# Remodeling a nanobody against a DjlA-type domain

The nanobody covered a patch of helices and loops on a co-chaperone DjlA N-terminal domain-containing protein from Imperialibacter. This surface mixed aspartates and glutamates with a few basic side chains and a group of nonpolar ones, chiefly leucines and isoleucines.

Target sequence: MNVRKHLSALIGLALVDHDFSDNEKHLILSIGKAHKISEREIEELILRPEKVDMDSLNDDQKFELLYDLVLLMKVDREVYYSEINYCQEIATRLGFDKAVIAELSSKIYSDPAITSDKAHLRQKVLAFKKA

Starting nanobody: QVQLQESGGGLVQAGGSLRLSCAKSGRLKRILLMGWFRQAPGKEREFVAAIRELTDKTNYADSVKGRFTILRDKGMNTAYLQMNSLEPEDTAVYYCAAVWSLEFREETVNFWGQGTQVTVSS

This is the structural model for those sequences.
Amino acid sequence: MNVRKHLSALIGLALVDHDFSDNEKHLILSIGKAHKISEREIEELILRPEKVDMDSLNDDQKFELLYDLVLLMKVDREVYYSEINYCQEIATRLGFDKAVIAELSSKIYSDPAITSDKAHLRQKVLAFKKA
Amino acid sequence: QVQLQESGGGLVQAGGSLRLSCAKSGRLKRILLMGWFRQAPGKEREFVAAIRELTDKTNYADSVKGRFTILRDKGMNTAYLQMNSLEPEDTAVYYCAAVWSLEFREETVNFWGQGTQVTVSS
């Protein structure tokens, strides 16, 4: 997965209606650090986001994007309708039934140490792909 | 487009404190820096303080360091300038500013507030 496109989608969610929260900043910066993307590069992506190319993503990359979107949406425990709608729109563009967002939301927790078996979640998410 | 709405200006005695507010509305994406400039009568507009939206790192003009604090209200799209130990030399119109770049200079400002008068009497 192109990490810059992945981060661009997450930034779009964080800023859909509000400035970054502290938890959203920490999560986005942590994901960037794990992939060798600096704070400066993330600021540049805020200025010039990269669009996700649907044809360039395999199933694992699609799952990782949806997983991180839902994690980001839930990091502050308060979930806004605009965030749900953003996640559902991304899921639809990736070729999934938008109901997949509710499924992920029920299984993903703001504390990563609590989140259940990710491999099982991957299988469940892929079952939401449209023919 | 971004709109900036300032409040909190006024008259205060030397040694006093004042808090300015700047609320953002509209399309908030791509704002990387927010901050304040000020313009005293007969002088050029000068930098006061800025905050990076992603990292909360702050920068201050030397003349206000230790006396002024820039803060932002997470979730309310508002920046604050807490001004303590005010001096007559701080008398100016204070302008909130937002930029879409990584440089906070007058020529890089994308959106200006209307300005709020701060007057410090001796």

All structures and binding outcomes described here were predicted by computer, and none was measured. Residues are numbered sequentially along each chain, not by an antibody convention, and CDR1 to CDR3 are the nanobody's binding loops. Each mutant carried several replacements in the nanobody and was built from, and compared with, the best design so far, called the incumbent.

## Phenylalanine in place of Arg30, glutamine in place of Leu54

This mutant was predicted to impair binding. Neither it nor the starting nanobody could be placed reliably on the target, so contacts could not explain the difference. The starting design remained the incumbent.

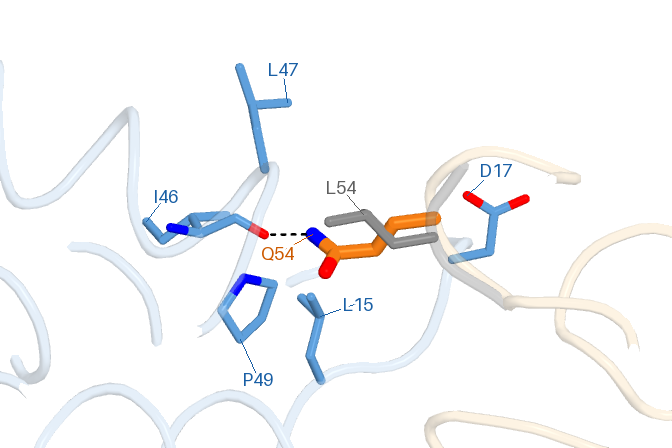
Gln54 (orange) and the superimposed Leu54 it replaced (gray), with target residues including Leu15, Ile46 and Leu47 (blue). Here and below, any dashes link polar atoms that lie close in one sampled model; the text follows the consensus of the predictions, so the two can differ.

## Serine in place of Asp56, arginine in place of Trp100

The pair was computed to be highly favorable, and the mutant became the incumbent. A credible binding orientation emerged, although Ser56 in CDR2 made no consistent contact and Arg100 in CDR3 only grazed target Leu47. Removing an acid and adding a base may have suited the acidic surface.

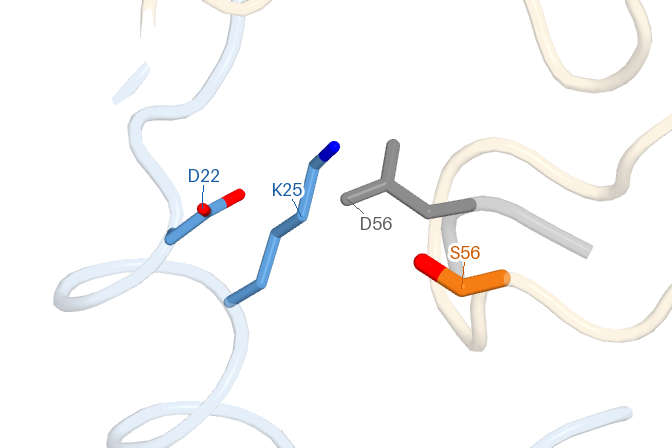
Serine in place of Asp56, with target Asp22 and Lys25.

## Alanine in place of Arg52, glutamine in place of Leu54, valine in place of Leu102

These replacements were predicted to be severely damaging, leaving no dependable complex. Arg52 had formed a salt bridge with target Glu43, Leu54 had rested against target Lys25, Leu29, Ile42 and Glu43, and Leu102 against target Arg40, Glu43 and Leu47. Shorter or more polar side chains probably sacrificed both charge pairing and nonpolar contact.

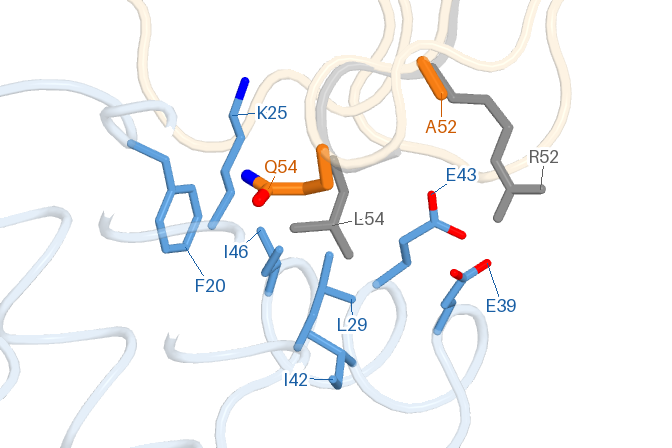
Gln54 and Ala52 overlaid on the incumbent, with target Leu29, Ile42 and Glu43.

## Tyrosine in place of Gly26, asparagine in place of Lys29, lysine in place of Leu32

This CDR1 mutant was computed to be very unfavorable, and its placement became uncertain. Lys29 had hydrogen-bonded to the backbone of target Leu15 and Val16, perhaps beyond asparagine's reach. Leu32 had lain against target Glu43, Ile46 and Leu47, a partly nonpolar site where burying a charge could be costly.

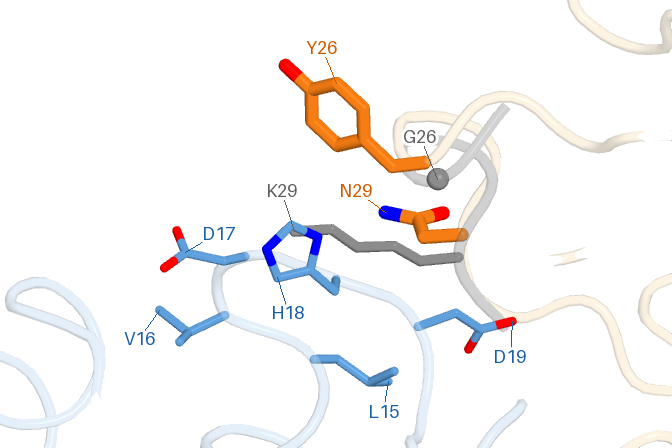
Asn29 and Tyr26 overlaid on the incumbent, with target Leu15 through Asp19.

## Histidine in place of Glu53, isoleucine in place of Leu54, proline in place of Thr55

Predicted binding was greatly impaired, and no reliable orientation survived. The backbone of Glu53 had hydrogen-bonded to target Lys25, and Thr55 had touched target Glu39. Proline and β-branched isoleucine both restrict the backbone and may have distorted CDR2.

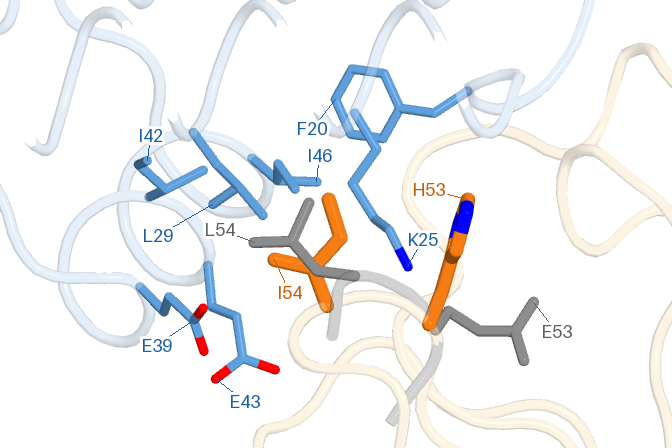
Ile54 and His53, with target Phe20, Lys25, Leu29 and Ile42.

## Leucine in place of Lys29, tryptophan in place of Arg100

This combination was predicted to be highly damaging, with no well-defined complex. Leucine's side chain could not reproduce lysine's hydrogen bonding to the target backbone, and tryptophan restored the starting residue near target Leu47. Each also removed a positive charge, so either could have been responsible.

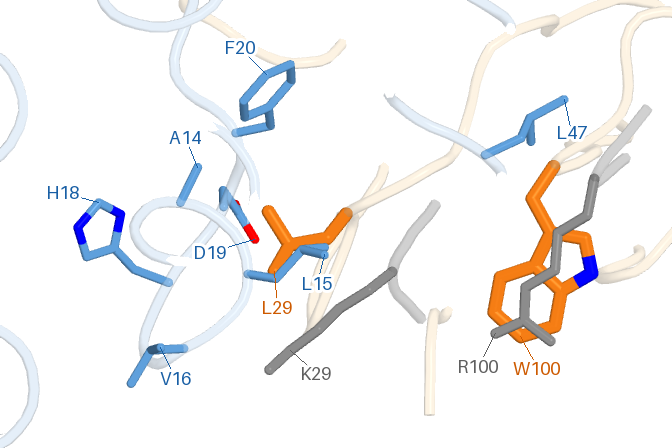
Leu29 and Trp100, with target Leu15, Val16 and Leu47.

## Arginine in place of Ile31 and Glu53, lysine in place of Ser101

The mutant was computed to be strongly unfavorable and could not be positioned with confidence. Ile31 and Ser101 had only brushed target Asp19 and Leu47, respectively, while Glu53 had sat near the like-charged Asp19. These contacts did not explain the loss, but added positive charge was evidently no guarantee of improvement.

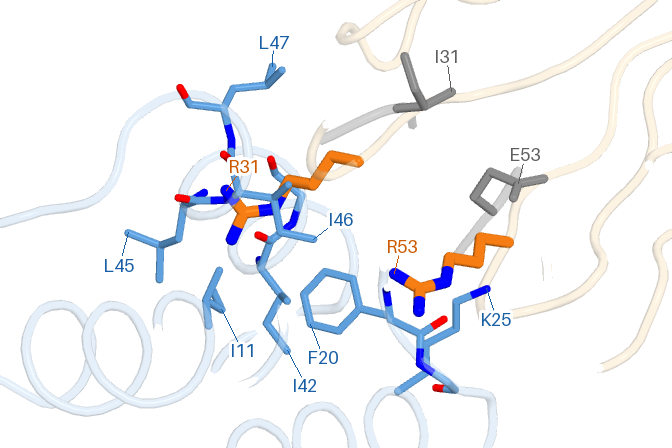
Arg31 and Arg53 overlaid on the incumbent, with target Asp19, Lys25 and Ile46.

## Arginine in place of Gly26, proline in place of Arg52

Together these were predicted to impair binding severely, leaving the orientation unresolved. Gly26 had made only marginal contact with target His18 and Asp19. Proline removed the arginine that paired with target Glu43 and may also have strained CDR2.

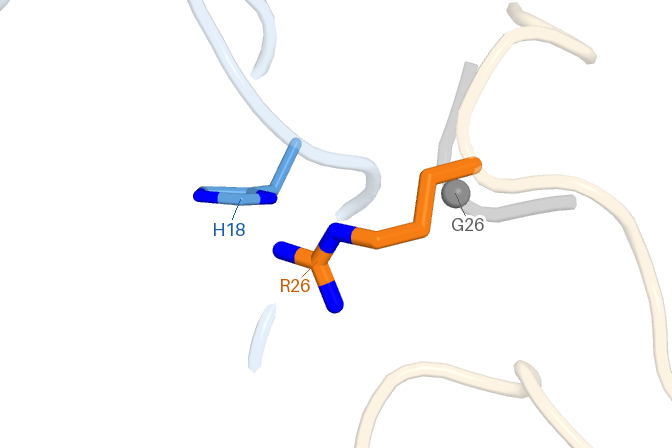
Arg26 overlaid on the incumbent, with target His18.

## Methionine in place of Glu53, aspartate in place of Ser56

This mutant was predicted to be advantageous and became the incumbent. Neutral Met53 presumably relieved repulsion from target Asp19, although the backbone hydrogen bond to target Lys25 dwindled to a light touch. The backbone of Arg30 gained a hydrogen bond to target Asp19. The restored Asp56 had no consistent partner, and its return suggested that serine had not been essential to the earlier gain.

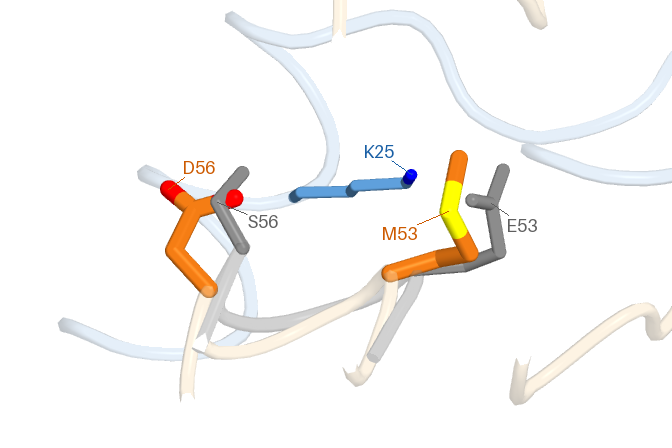
Met53 and Asp56, with target Lys25.

## Isoleucine in place of Arg27, tryptophan in place of Leu32

The pair was computed to be very unfavorable, yielding no trustworthy complex. Arg27 had scarcely reached target His18, whereas Leu32 had nestled against target Glu43, Ile46 and Leu47. An indole ring may have been too large for that space.

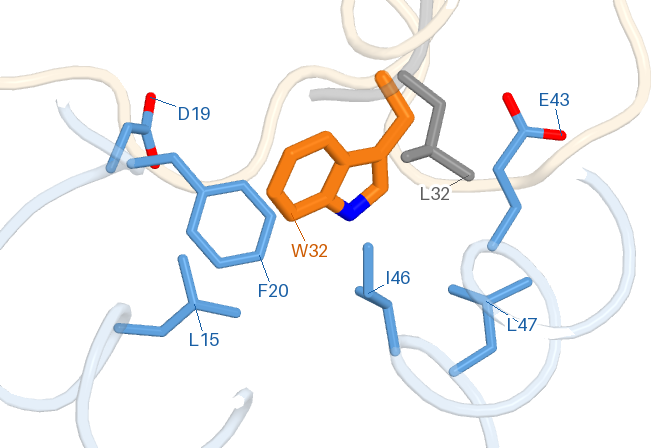
Tryptophan in place of Leu32, with target Glu43, Ile46 and Leu47.

## Tryptophan in place of Leu32, histidine in place of Leu102

This mutant was predicted to be severely damaging and also lacked a settled orientation. A second loss with Trp32 strengthened the case for crowding, but replacing Leu102, which had lain along target Arg40 and Glu43, could also have contributed.

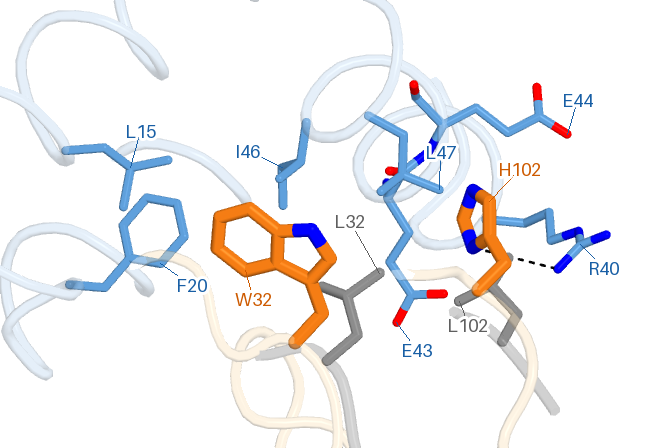
His102 and Trp32, with target Arg40, Glu43, Ile46 and Leu47.

## Valine in place of Leu32, lysine in place of Arg100, alanine in place of Ser101

These conservative replacements were predicted to improve binding, and all were carried forward. Val32 kept leucine's contacts with target Glu43, Ile46 and Leu47, while Lys100 and Ala101 still only skimmed Leu47.

Elsewhere, Arg30, Met53 and Leu54 gained contact with target Pro49, Asp19 and Phe20, respectively. CDR1 gave up contacts with target Leu15 and His18 and a backbone hydrogen bond to Asp19. Smaller side chains may have let the loops settle differently, though no single replacement could be credited.

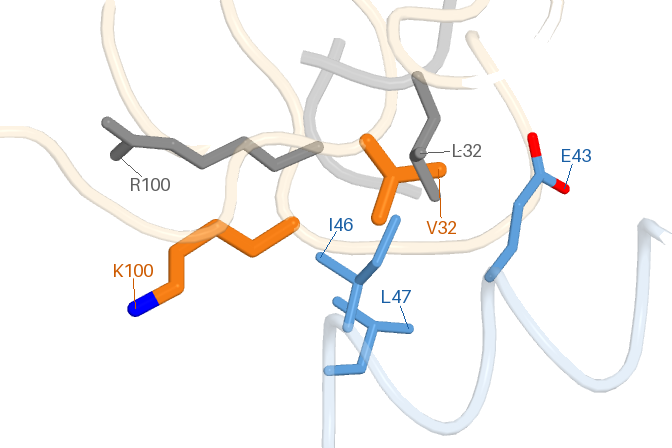
Val32 and Lys100, with target Glu43, Ile46 and Leu47.

## Alanine in place of Arg30, isoleucine in place of Leu54 and Leu102

The result was computed to be strongly unfavorable. Ala30 made only glancing contacts, losing arginine's hydrogen bond to the backbone of target Ile46 and its contact with Pro49. Ile102 retained target Arg40 but lost Glu43 and Leu47. Ile54 remained well engaged and framework Arg72 gained a salt bridge with target Asp22, apparently without compensating.

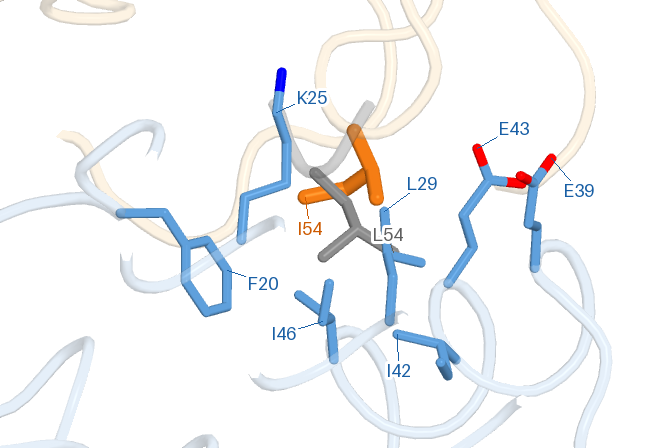
Isoleucine in place of Leu54, with target Phe20, Lys25, Leu29 and Glu43.

## Leucine in place of Val32, lysine in place of Thr55

This pair was predicted to impair binding. Both positions kept their partners, with Lys55 touching target Glu39 without forming a salt bridge. The nanobody shifted, however: CDR1 gained contacts around target Leu15 to Asp19, while Arg30, Met53 and Leu54 lost target Pro49, Asp19 and Glu43, respectively. Bulkier leucine may have partly reversed the earlier settling.

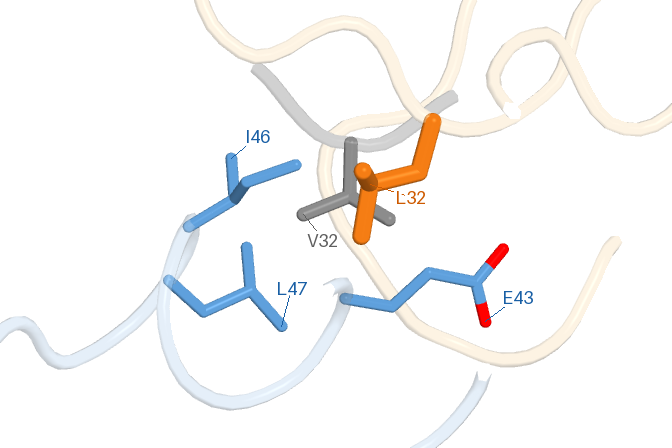
Leucine in place of Val32, with target Glu43, Ile46 and Leu47.

## Lysine in place of Arg30, glutamate in place of Lys57, glutamine in place of Ala101

The mutant was computed to be unfavorable, and the nanobody moved on the target. Lys30 still touched target Ile46 but lost the backbone hydrogen bond and the Pro49 contact, suggesting that charge alone could not substitute for arginine. Charge reversal at position 57 removed a salt bridge with target Glu39, while Gln101 stayed peripheral.

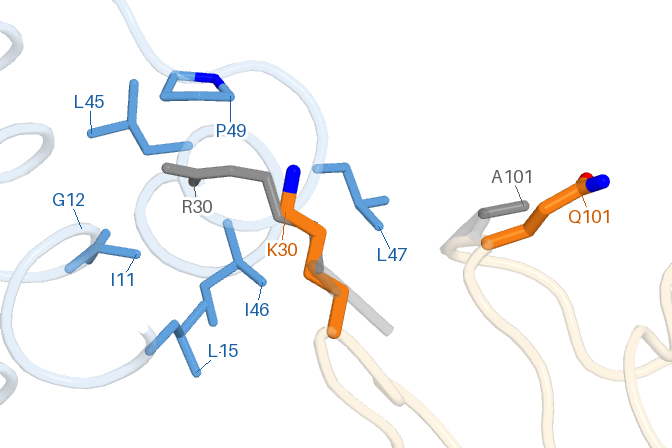
Lys30 and Gln101, with target Ile46, Leu47 and Pro49.

## Glycine in place of Lys29, glutamine in place of Arg52, glutamate in place of Asp56

These replacements were predicted to be highly damaging, and no convincing complex remained. Lys29 had hydrogen-bonded to the backbone of target Val16, and Arg52 had paired with target Glu43. In this incumbent, Asp56 had also formed a salt bridge with target Lys25. Disturbing these polar anchors together probably accounted for the loss.

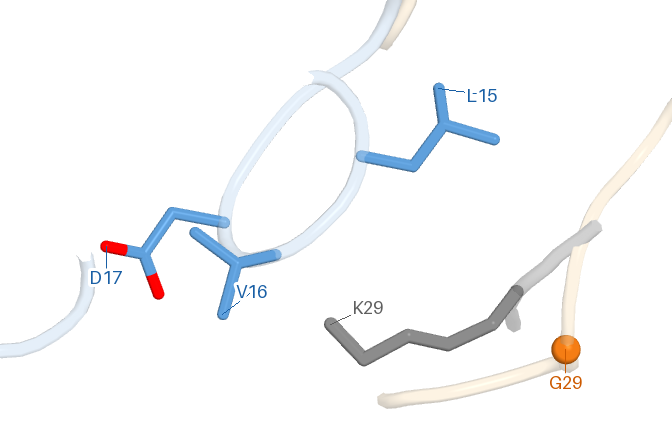
Gly29 overlaid on the incumbent, with target Leu15, Val16 and Asp17.

## Asparagine in place of Arg30, glutamine in place of Leu102

The two amides were computed to be unfavorable. Asn30 preserved the hydrogen bond to target Ile46 but not the close fit against Ile46 and Pro49. Gln102 gained hydrogen bonds to target Glu44 and the Arg40 backbone while losing Glu43 and Leu47. Hydrogen bonding apparently did not repay the lost packing.

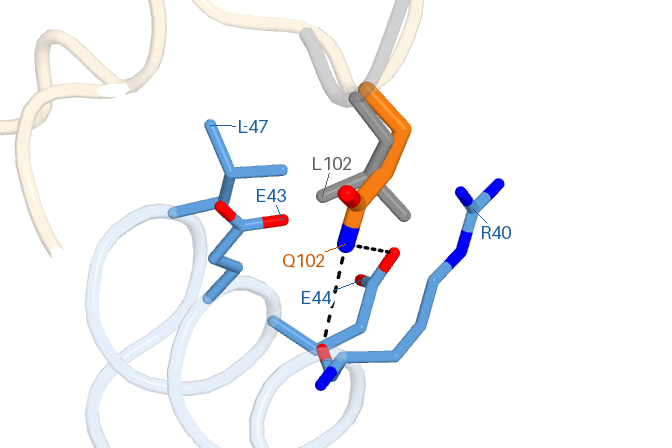
Glutamine in place of Leu102, with target Arg40, Glu43, Glu44 and Leu47.

## Valine, methionine, lysine and alanine in place of Leu32, Glu53, Trp100 and Ser101

The best design differed from the start by these four replacements. Its predicted binding was far better, and its interface was modelled with moderate confidence.

Final nanobody: QVQLQESGGGLVQAGGSLRLSCAKSGRLKRIVLMGWFRQAPGKEREFVAAIRMLTDKTNYADSVKGRFTILRDKGMNTAYLQMNSLEPEDTAVYYCAAVKALEFREETVNFWGQGTQVTVSS

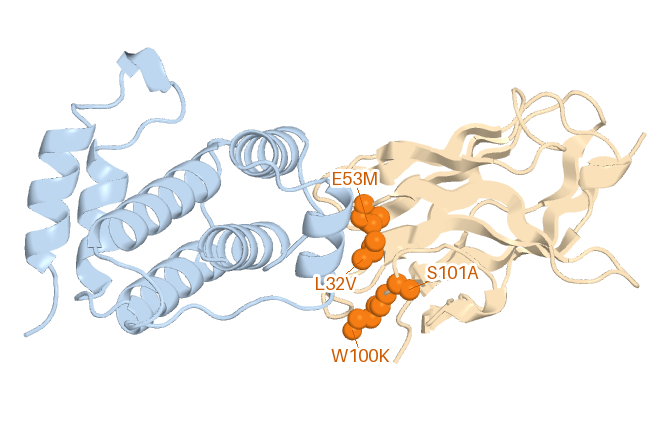
The final complex, with the target pale blue, the nanobody pale orange and the changed side chains as orange spheres.

Against this target, the predictions favored aliphatic side chains at the center of the interface: a compact valine at position 32 against target Ile46 and Leu47, Leu54 against target Phe20, Leu29 and Ile42, and Leu102 along target Arg40, Glu43 and Leu47. Near target Asp19, they favored a neutral residue at position 53.

Around this center, they favored well-placed charges. Lys29 and Arg30 reached the target backbone, while Arg52, Asp56 and Lys57 paired with target Glu43, Lys25 and Glu39, respectively. Framework Lys24 and Lys74 added salt bridges to target Asp19 and Asp22. Position 100 made little contact, but every improved design had arginine or lysine there.

Because no replacement was tested alone, the cautions remain inferences. The predictions argued against bulk or charge at position 32, tryptophan at 100, proline in CDR2, polar substitutes for Leu54 or Leu102, and the loss of Lys29, Arg30 or Arg52.